# A minibinder on the helical face of a phasin

The surface covered by this 72-residue, three-helix binder was a largely nonpolar stretch of helices, edged with charged side chains, on a phasin family protein from a Chloroflexota bacterium.

Target: MRQSGGGSAARAGGTPQQATPKDIARFLIHLKPLVARAIEVRQSWIRELSALDAEVKTGSAAQVTARAGRLGREHVTSFREIRSSTERHQAPEGCQEINRIVFAWLDSLVKACDALVEVGSTGQMAGLKIVQQHVSDARASARRFNSEYQRLISELNVAVRAARRR

Starting binder: MSKETIYIIIAAIGLIFFYLSGGIKNSSAKKKFKKIEKLLYKLAYGDDDDDDEILEELVELINELWKEFQKD

All structures and binding changes here were predicted by computation, and none was measured. Each step made replacements in the current lead, the best binder so far, and was compared with it. The replaced residues were always the binder's, and the partners named for them were the target's.

## Contacts from helices 1 and 3

Step 1 tried I9L+W66F. Ile9 had rested on target Ile24, and Trp66 on Tyr149, Gln150 and Ile153. Introducing the pair left predicted affinity about unchanged. Leu9 met Leu152 instead, and the smaller Phe66 kept only Ile153. Both sites stayed hydrophobic, which may explain the tolerance. Neither replacement was kept.

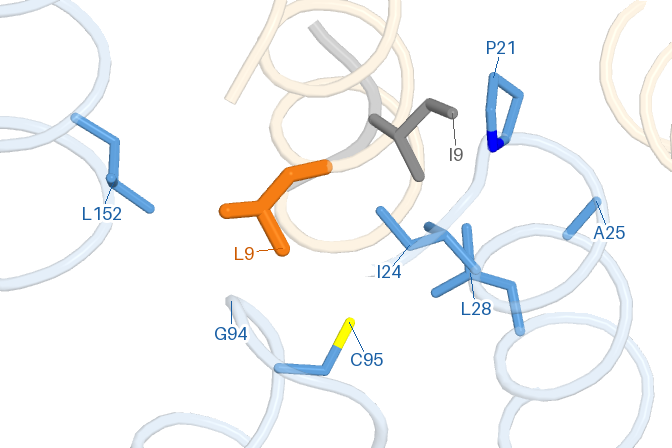
I9L near target Ile24 and Leu152, with the old side chain gray, the new one orange and target residues blue. Throughout, dashed lines are the polar contacts of just the one model drawn; the discussion ignores those that don't recur across predictions.

Step 2 made N63Q in helix 3, where Asn63 had grazed target Asn157. Against the current lead, predicted binding was stronger, and Gln63 was carried forward. It had no lasting partner, and binder Asp48 stopped packing against target Lys22, so the contacts did not explain the gain.

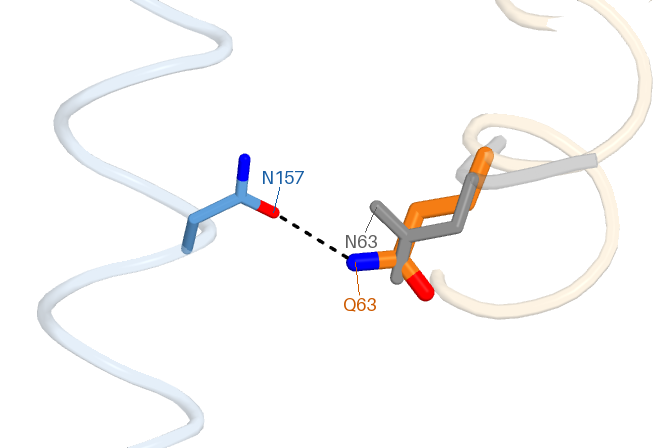
N63Q beside target Asn157.

## The middle of helix 1

Step 3 combined I13F+F18Q+S21N. Ile13 had touched target Ile98, while Phe18 and Ser21 had no stable contacts in the current lead. The result was a better predicted binder, which became the lead. The binder shifted position, and Phe13 spread across Leu28, Leu31, Lys32 and Tyr149. Gln18 brushed Tyr149 and Gln150, and Asn21 hydrogen-bonded to Arg42. The ring plausibly filled a broad nonpolar patch, though no replacement could be credited alone.

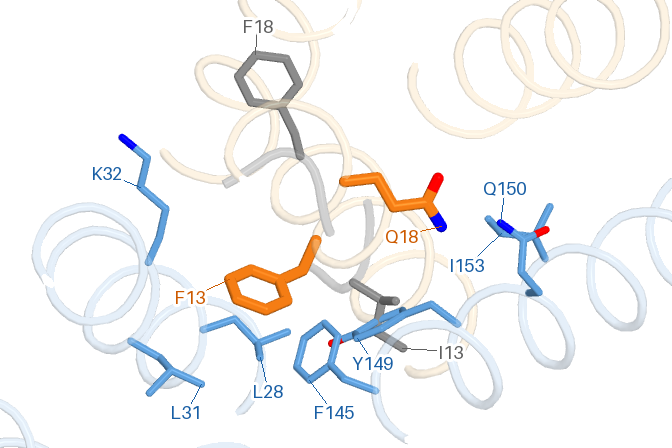
I13F+F18Q with target Leu28, Leu31, Lys32, Tyr149 and Gln150.

Step 4 tested Q18R, removing a glutamine that lightly touched target Tyr149 and Gln150. Predicted binding moved in neither direction. Arg18 found no regular partner, suggesting that those light contacts had contributed little. Gln18 stayed.

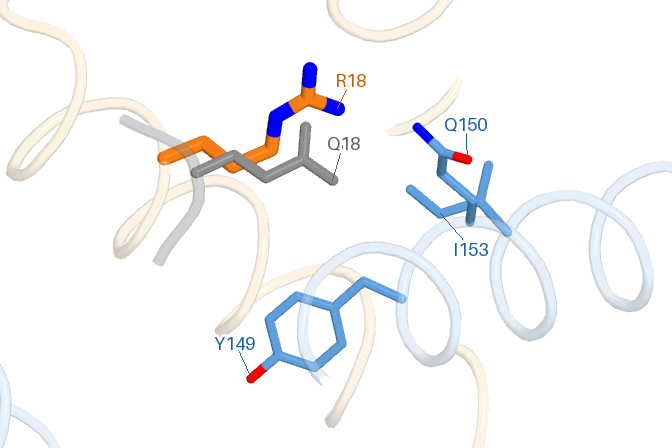
Q18R near target Tyr149, Gln150 and Ile153.

Step 5 brought K3Y+I10N+E37Q+L40F. Lys3 had been free of the target, Ile10 had lain against Ile98 and Tyr149, Glu37 had formed a salt bridge with Lys32, and Leu40 had touched Ile29. Carrying these, the binder formed a far weaker predicted interaction, and the set was dropped. Tyr3 stayed free and Phe40 added Leu28. Asn10 traded its partners for Leu152 and a hydrogen bond to the Gly94 backbone, while Gln37 lost the salt bridge. A polar amide in a greasy site and the missing charge pair were both plausible costs.

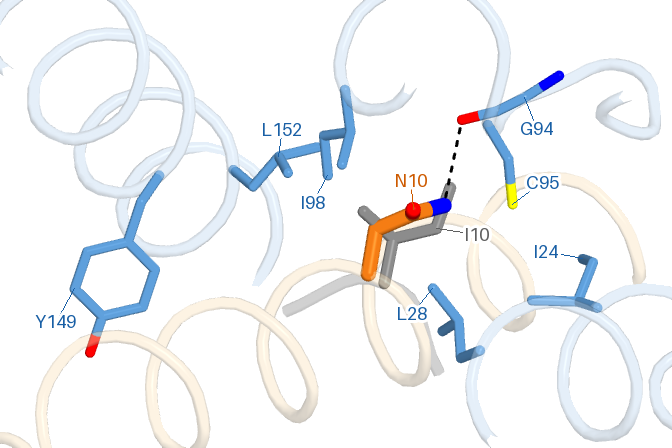
I10N among target Gly94, Ile98, Tyr149 and Leu152.

Step 6 paired G14A+V59L. Gly14 had skimmed target Tyr149, and Val59 had skimmed Val160. Introducing them decreased predicted affinity, so both were dropped. Leu59 remained marginal, but Ala14 pressed against Tyr149, and binder Phe13 exchanged Lys32 for Ile98. The added methyl group may have nudged helix 1 out of place.

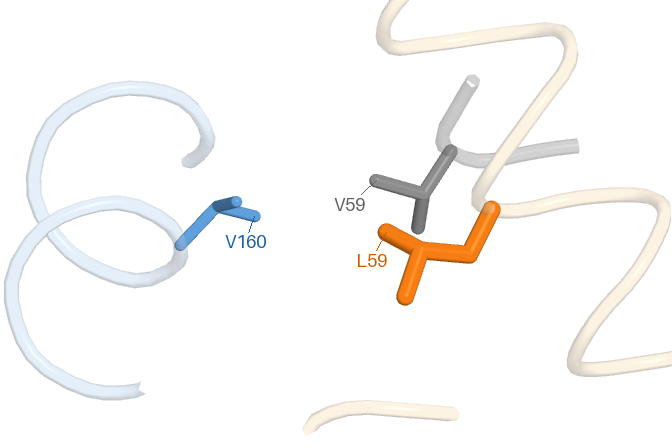
V59L beside target Val160.

Step 7 tried E4I+I10L+N21T. Glu4 had lacked a partner, Ile10 had touched target Ile98 and Tyr149, and Asn21 had bonded to Arg42. Predicted binding was roughly equivalent to that of the current lead, which stood. Ile4 reached Ala159 and Val160, Leu10 moved to Leu152, and Thr21 only grazed Ile39. New nonpolar contact may have offset the lost hydrogen bond.

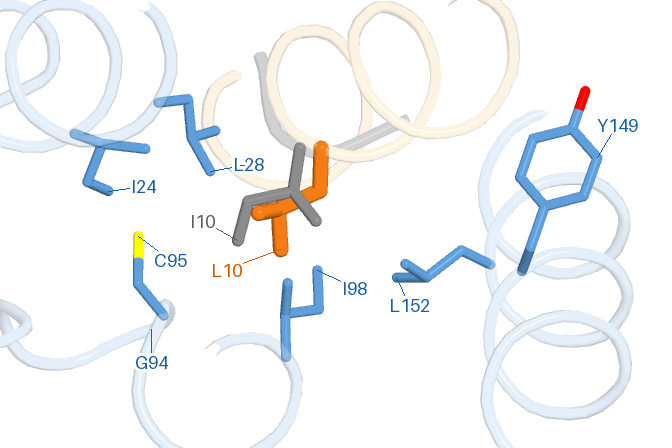
I10L among target Ile98, Tyr149 and Leu152.

Step 8 made I9L+I10L+F17H+N21T. Ile9 had covered target Pro21, Ile24 and Ala25, and Phe17 had covered Val35 and Phe145, with positions 10 and 21 as before. This gave a better predicted binder, and all four were kept. Leu10 now bridged Leu28, Ile98 and Leu152, and Thr21 settled on Ile39. Leu9 retained Pro21 and Ile24, His17 retained Phe145, and binder Met1 gained Ala19 and Ile24. Since three of these replacements had appeared in neutral steps, the gain probably came from His17 or from the combination.

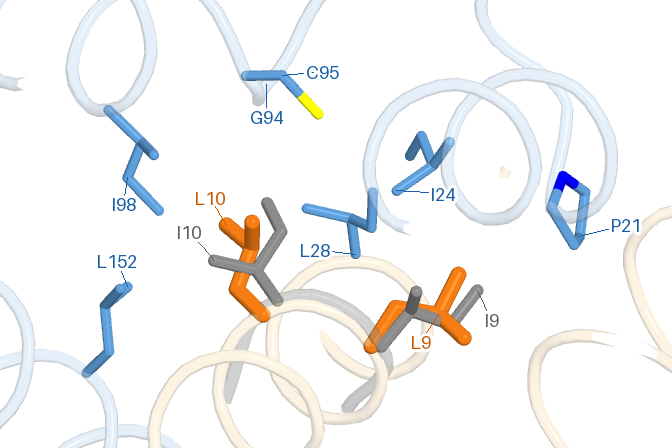
I10L+I9L with target Pro21, Ile24, Leu28, Ile98 and Leu152.

Step 9 tested F13I+Q18L+L20M. Phe13 had contacted target Leu28, Leu31, Lys32 and Phe145, Gln18 had contacted Tyr149, and Leu20 had contacted Lys32 and Ala36. Predicted binding went sharply downward, and the set was rejected. Leu18 and Met20 kept the same partners, but Ile13 reached only Leu28 and Ile98, and binder Met1 lost its hold on Ala19, Thr20 and Ile24. Losing the ring was the likeliest cause, consistent with step 3.

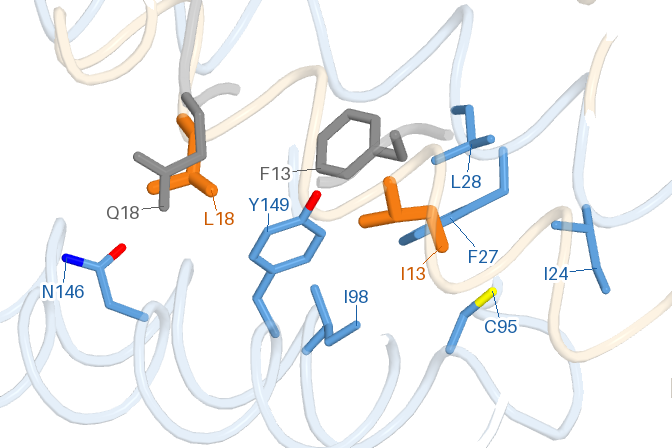
F13I+Q18L with target Leu28, Ile98 and Tyr149.

## The ends of helix 1 and their neighbours

Step 10 combined E4D+L9R+L43K. Glu4 had brushed target Ala159, and Leu9 had rested on Pro21 and Ile24. Leu43 had touched Pro21 and Ala25, with a backbone hydrogen bond to Lys22. Carrying these, the binder was predicted to interact far more weakly, and they were discarded. It could not be placed reliably, so no new contacts could be read. Positive charges in place of two leucines probably suited this nonpolar patch poorly, especially near target Lys22.

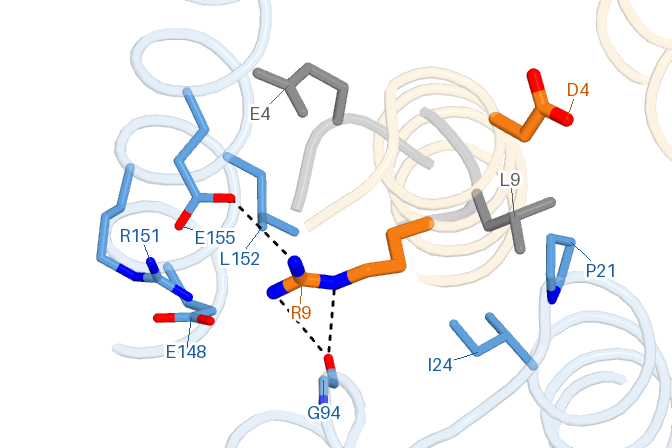
L9R+E4D with target Pro21, Ile24, Leu152 and Glu155.

Step 11 made L20E, where the leucine had lain against target Lys32 and Ala36. Introducing it decreased predicted affinity, and Leu20 stayed. Glu20 formed a salt bridge with Lys32 but gave up the packing. Covering Ala36 and the lysine's carbon chain was apparently worth more than pairing with its charge.

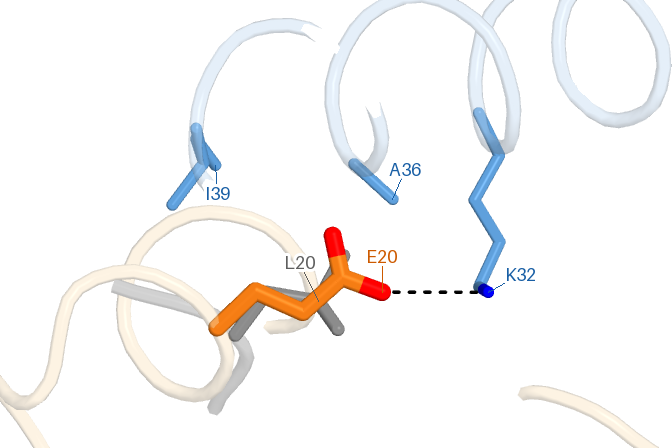
L20E with target Lys32, Ala36 and Ile39.

Step 12 tried L10I+H17F+Q18F+T21S. Leu10 had bridged target Leu28, Ile98 and Leu152, while His17 had touched Phe145, Gln18 Tyr149, and Thr21 Ile39. Against the current lead, predicted binding was weaker, and nothing was kept. Phe17 added Val35 and Ile39, but Ile10 held only Leu152, and Phe18 and Ser21 made glancing contacts. The looser fit at these three positions may have outweighed the extra packing at 17.

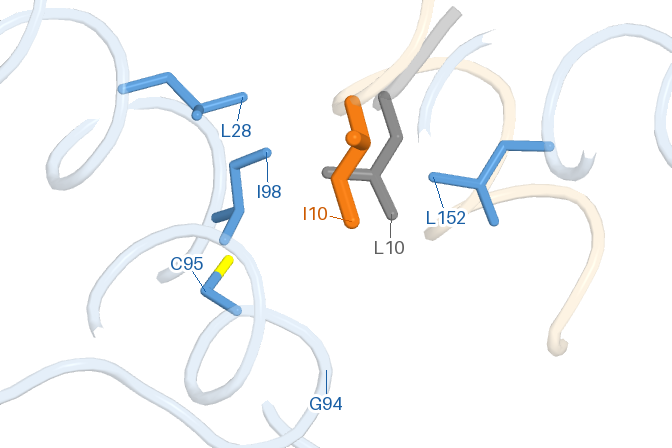
L10I with target Leu28, Ile98 and Leu152.

Step 13 paired E4I+I36L. Glu4 had just reached target Ala159, and Ile36 had no regular partner. The outcome was a better predicted binder and a new lead. Ile4 sat against Ala159, while Leu36 stayed off the interface. Hydrogen bonds also appeared from binder Gln18 to Tyr149 and from Gln63 to Asn157. A nonpolar residue plausibly suited Ala159, but E4I had also been part of neutral step 7, so its share was uncertain.

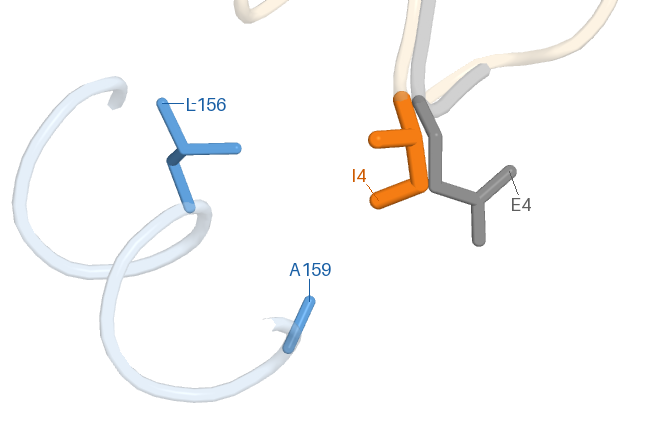
E4I beside target Leu156 and Ala159.

## The side facing target Tyr149 and Glu155

Step 14 tested Y7E+G14A. Tyr7 had packed against target Leu152 and Glu155 and hydrogen-bonded to the latter, while Gly14 had skimmed Phe145 and Tyr149. Predicted binding fell steeply, and the pair was dropped. Glu7 put a negative charge near Glu155, and Ala14 pressed on Tyr149. Binder Leu10 lost Leu28, Thr21 lost Ile39, and Gln18 lost its hydrogen bond. Repulsion and crowding may have compounded each other.

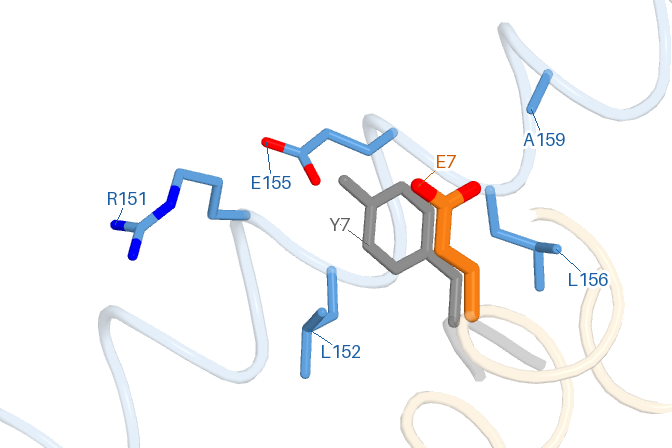
Y7E near target Leu152, Glu155 and Leu156.

Step 15 made G14A+D49E. Gly14 had lain close to target Phe145 and Tyr149, and Asp49 had no lasting contact. Carrying both, the binder formed a weaker predicted interaction, so the lead stood. Glu49 found no partner. Ala14 again met Tyr149, and the Gln18 hydrogen bond and Thr21 packing again vanished, pointing to the alanine.

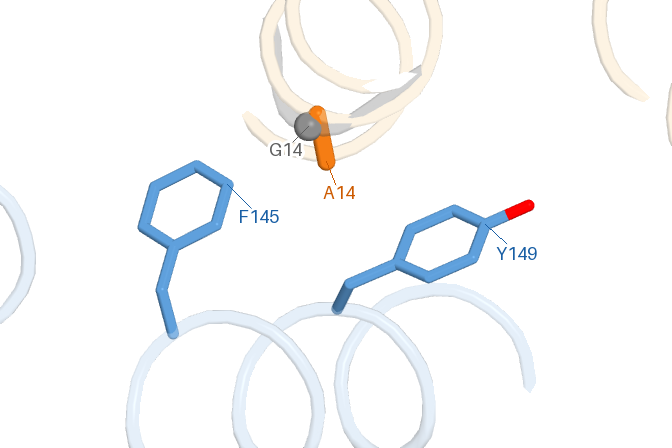
G14A with target Phe145 and Tyr149.

Step 16 tried Y7E+L15F. Tyr7 had engaged target Leu152 and Glu155, and Leu15 had rested on Tyr149 and Ile153. Introducing the pair lowered predicted affinity, and it was rejected. Phe15 kept the same partners, whereas Glu7 lost the tyrosine's contacts and sat near the like charge of Glu155, making it the likelier cause.

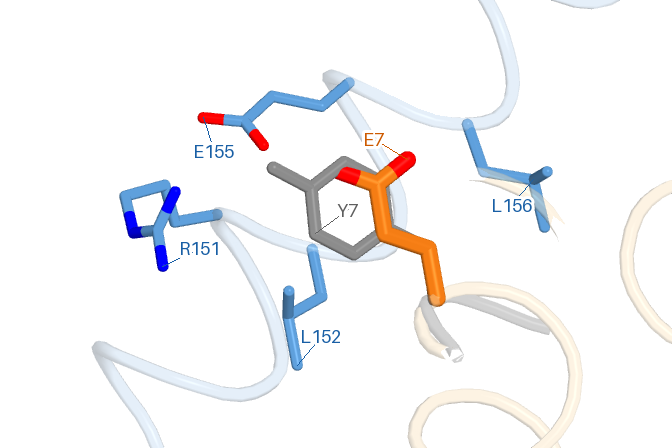
Y7E with target Arg151, Leu152 and Glu155.

Step 17 isolated G14A, at the glycine bordering target Phe145 and Tyr149. Against the current lead, predicted binding was weaker, and Gly14 stayed. Ala14 contacted Tyr149, and binder Phe13 and Trp66 gained Ile98 and Tyr149, respectively. Despite that added contact, every variant with Ala14 had fared worse, suggesting that the helix needed to approach more closely here than a methyl group allowed.

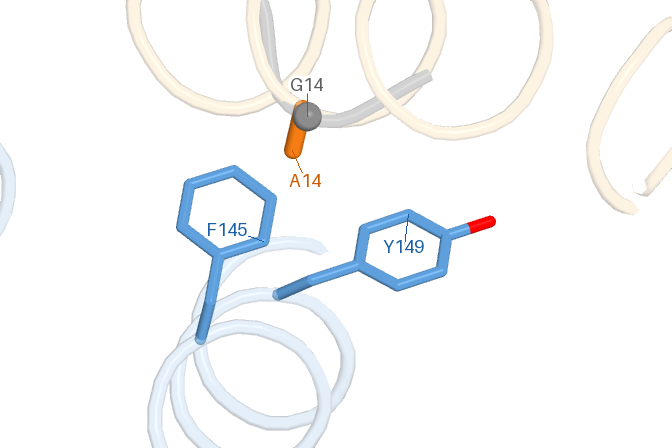
G14A beside target Tyr149 and Phe145.

Step 18 combined Y7E+S27P+V59L. Tyr7 had the same target partners, Leu152 and Glu155. Ser27 had none, and Val59 had grazed Leu156 and Val160. There was essentially no change in predicted binding, and the set was not kept. Pro27 stayed off the interface. Glu7 was still near Glu155 but now packed against Leu152 and Leu156, while Leu59 lay firmly on Leu156 and Val160. That packing may have compensated for the repulsion.

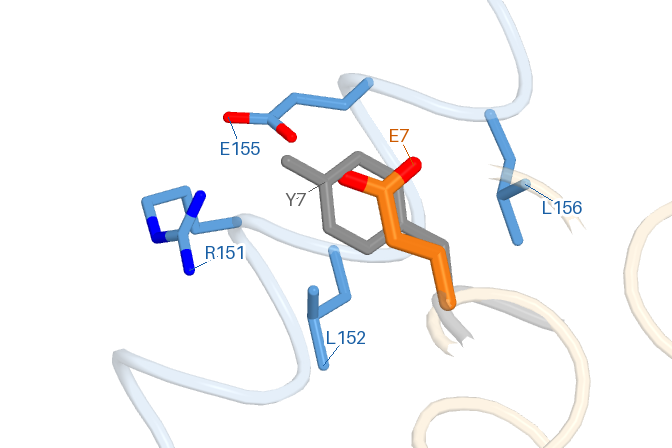
Y7E among target Leu152, Glu155 and Leu156.

Step 19 tested L9Y+A11N+F69Y. Leu9 had touched target Ile24, Ala11 had skimmed Leu152 and Ile153, and Phe69 had skimmed Tyr149. Predicted binding went far downward, and all three were dropped. Tyr9 spread over Pro21, Ile24, Ala25 and Leu28. Asn11 wedged among Tyr149, Leu152, Ile153 and Leu156, both replacements hydrogen-bonded to target backbone, and Tyr69 only brushed Gln150. Binder Met1 lost Thr20 and Ile24, and Ile8 lost Leu156, suggesting that larger, more polar groups had displaced existing packing.

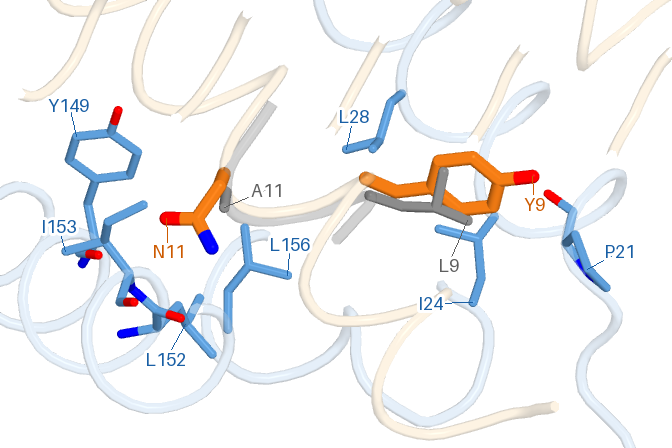
L9Y+A11N with target Pro21, Ile24, Tyr149, Leu152 and Ile153.

## The whole interface

The best design overall came from step 13 and carried E4I+I9L+I10L+F13 substitution-set changes accumulated along the way, in full E4I+I9L+I10L+I13F+F17H+F18Q+S21T+I36L+N63Q. It was predicted to bind far better than the start, with a confidently modelled interface.

Final binder: MSKITIYILLAAFGLIHQYLTGGIKNSSAKKKFKKLEKLLYKLAYGDDDDDDEILEELVELIQELWKEFQKD

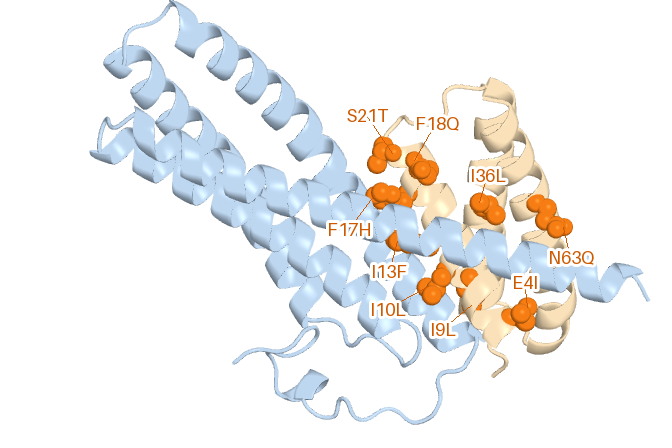
The final complex, with the target pale blue, the binder pale orange and side chains that differ from the start as orange spheres.

The predictions favored a mostly nonpolar helix 1 seated close against the target. Its centre was binder Leu10 across target Leu28, Ile98 and Leu152, and an aromatic ring at 13 across Leu28, Leu31, Lys32 and Phe145. They also favored aliphatic residues at binder positions 4, 9 and 20, glycine at 14 and probably a small residue at 11. Binder Tyr7, His17, Gln18 and Thr21 accompanied the best result, although many of these preferences rested on grouped replacements.

Around that core, binder Glu37 and Asp48 paired with target Lys32 and Lys22, and the backbone of binder residues 43, 44 and 46 bonded to Lys22 and Arg26. Binder Trp66 covered Gln150 and Ile153, and glutamine was favored over asparagine at 63.

The predictions disfavored even alanine at 14 and glutamate at 20. Less certainly, they disfavored polar or charged groups at 9, 10, 11 and 43, and an acid at 7 without compensating packing. Extra contacts or a new salt bridge did not by themselves improve predicted binding.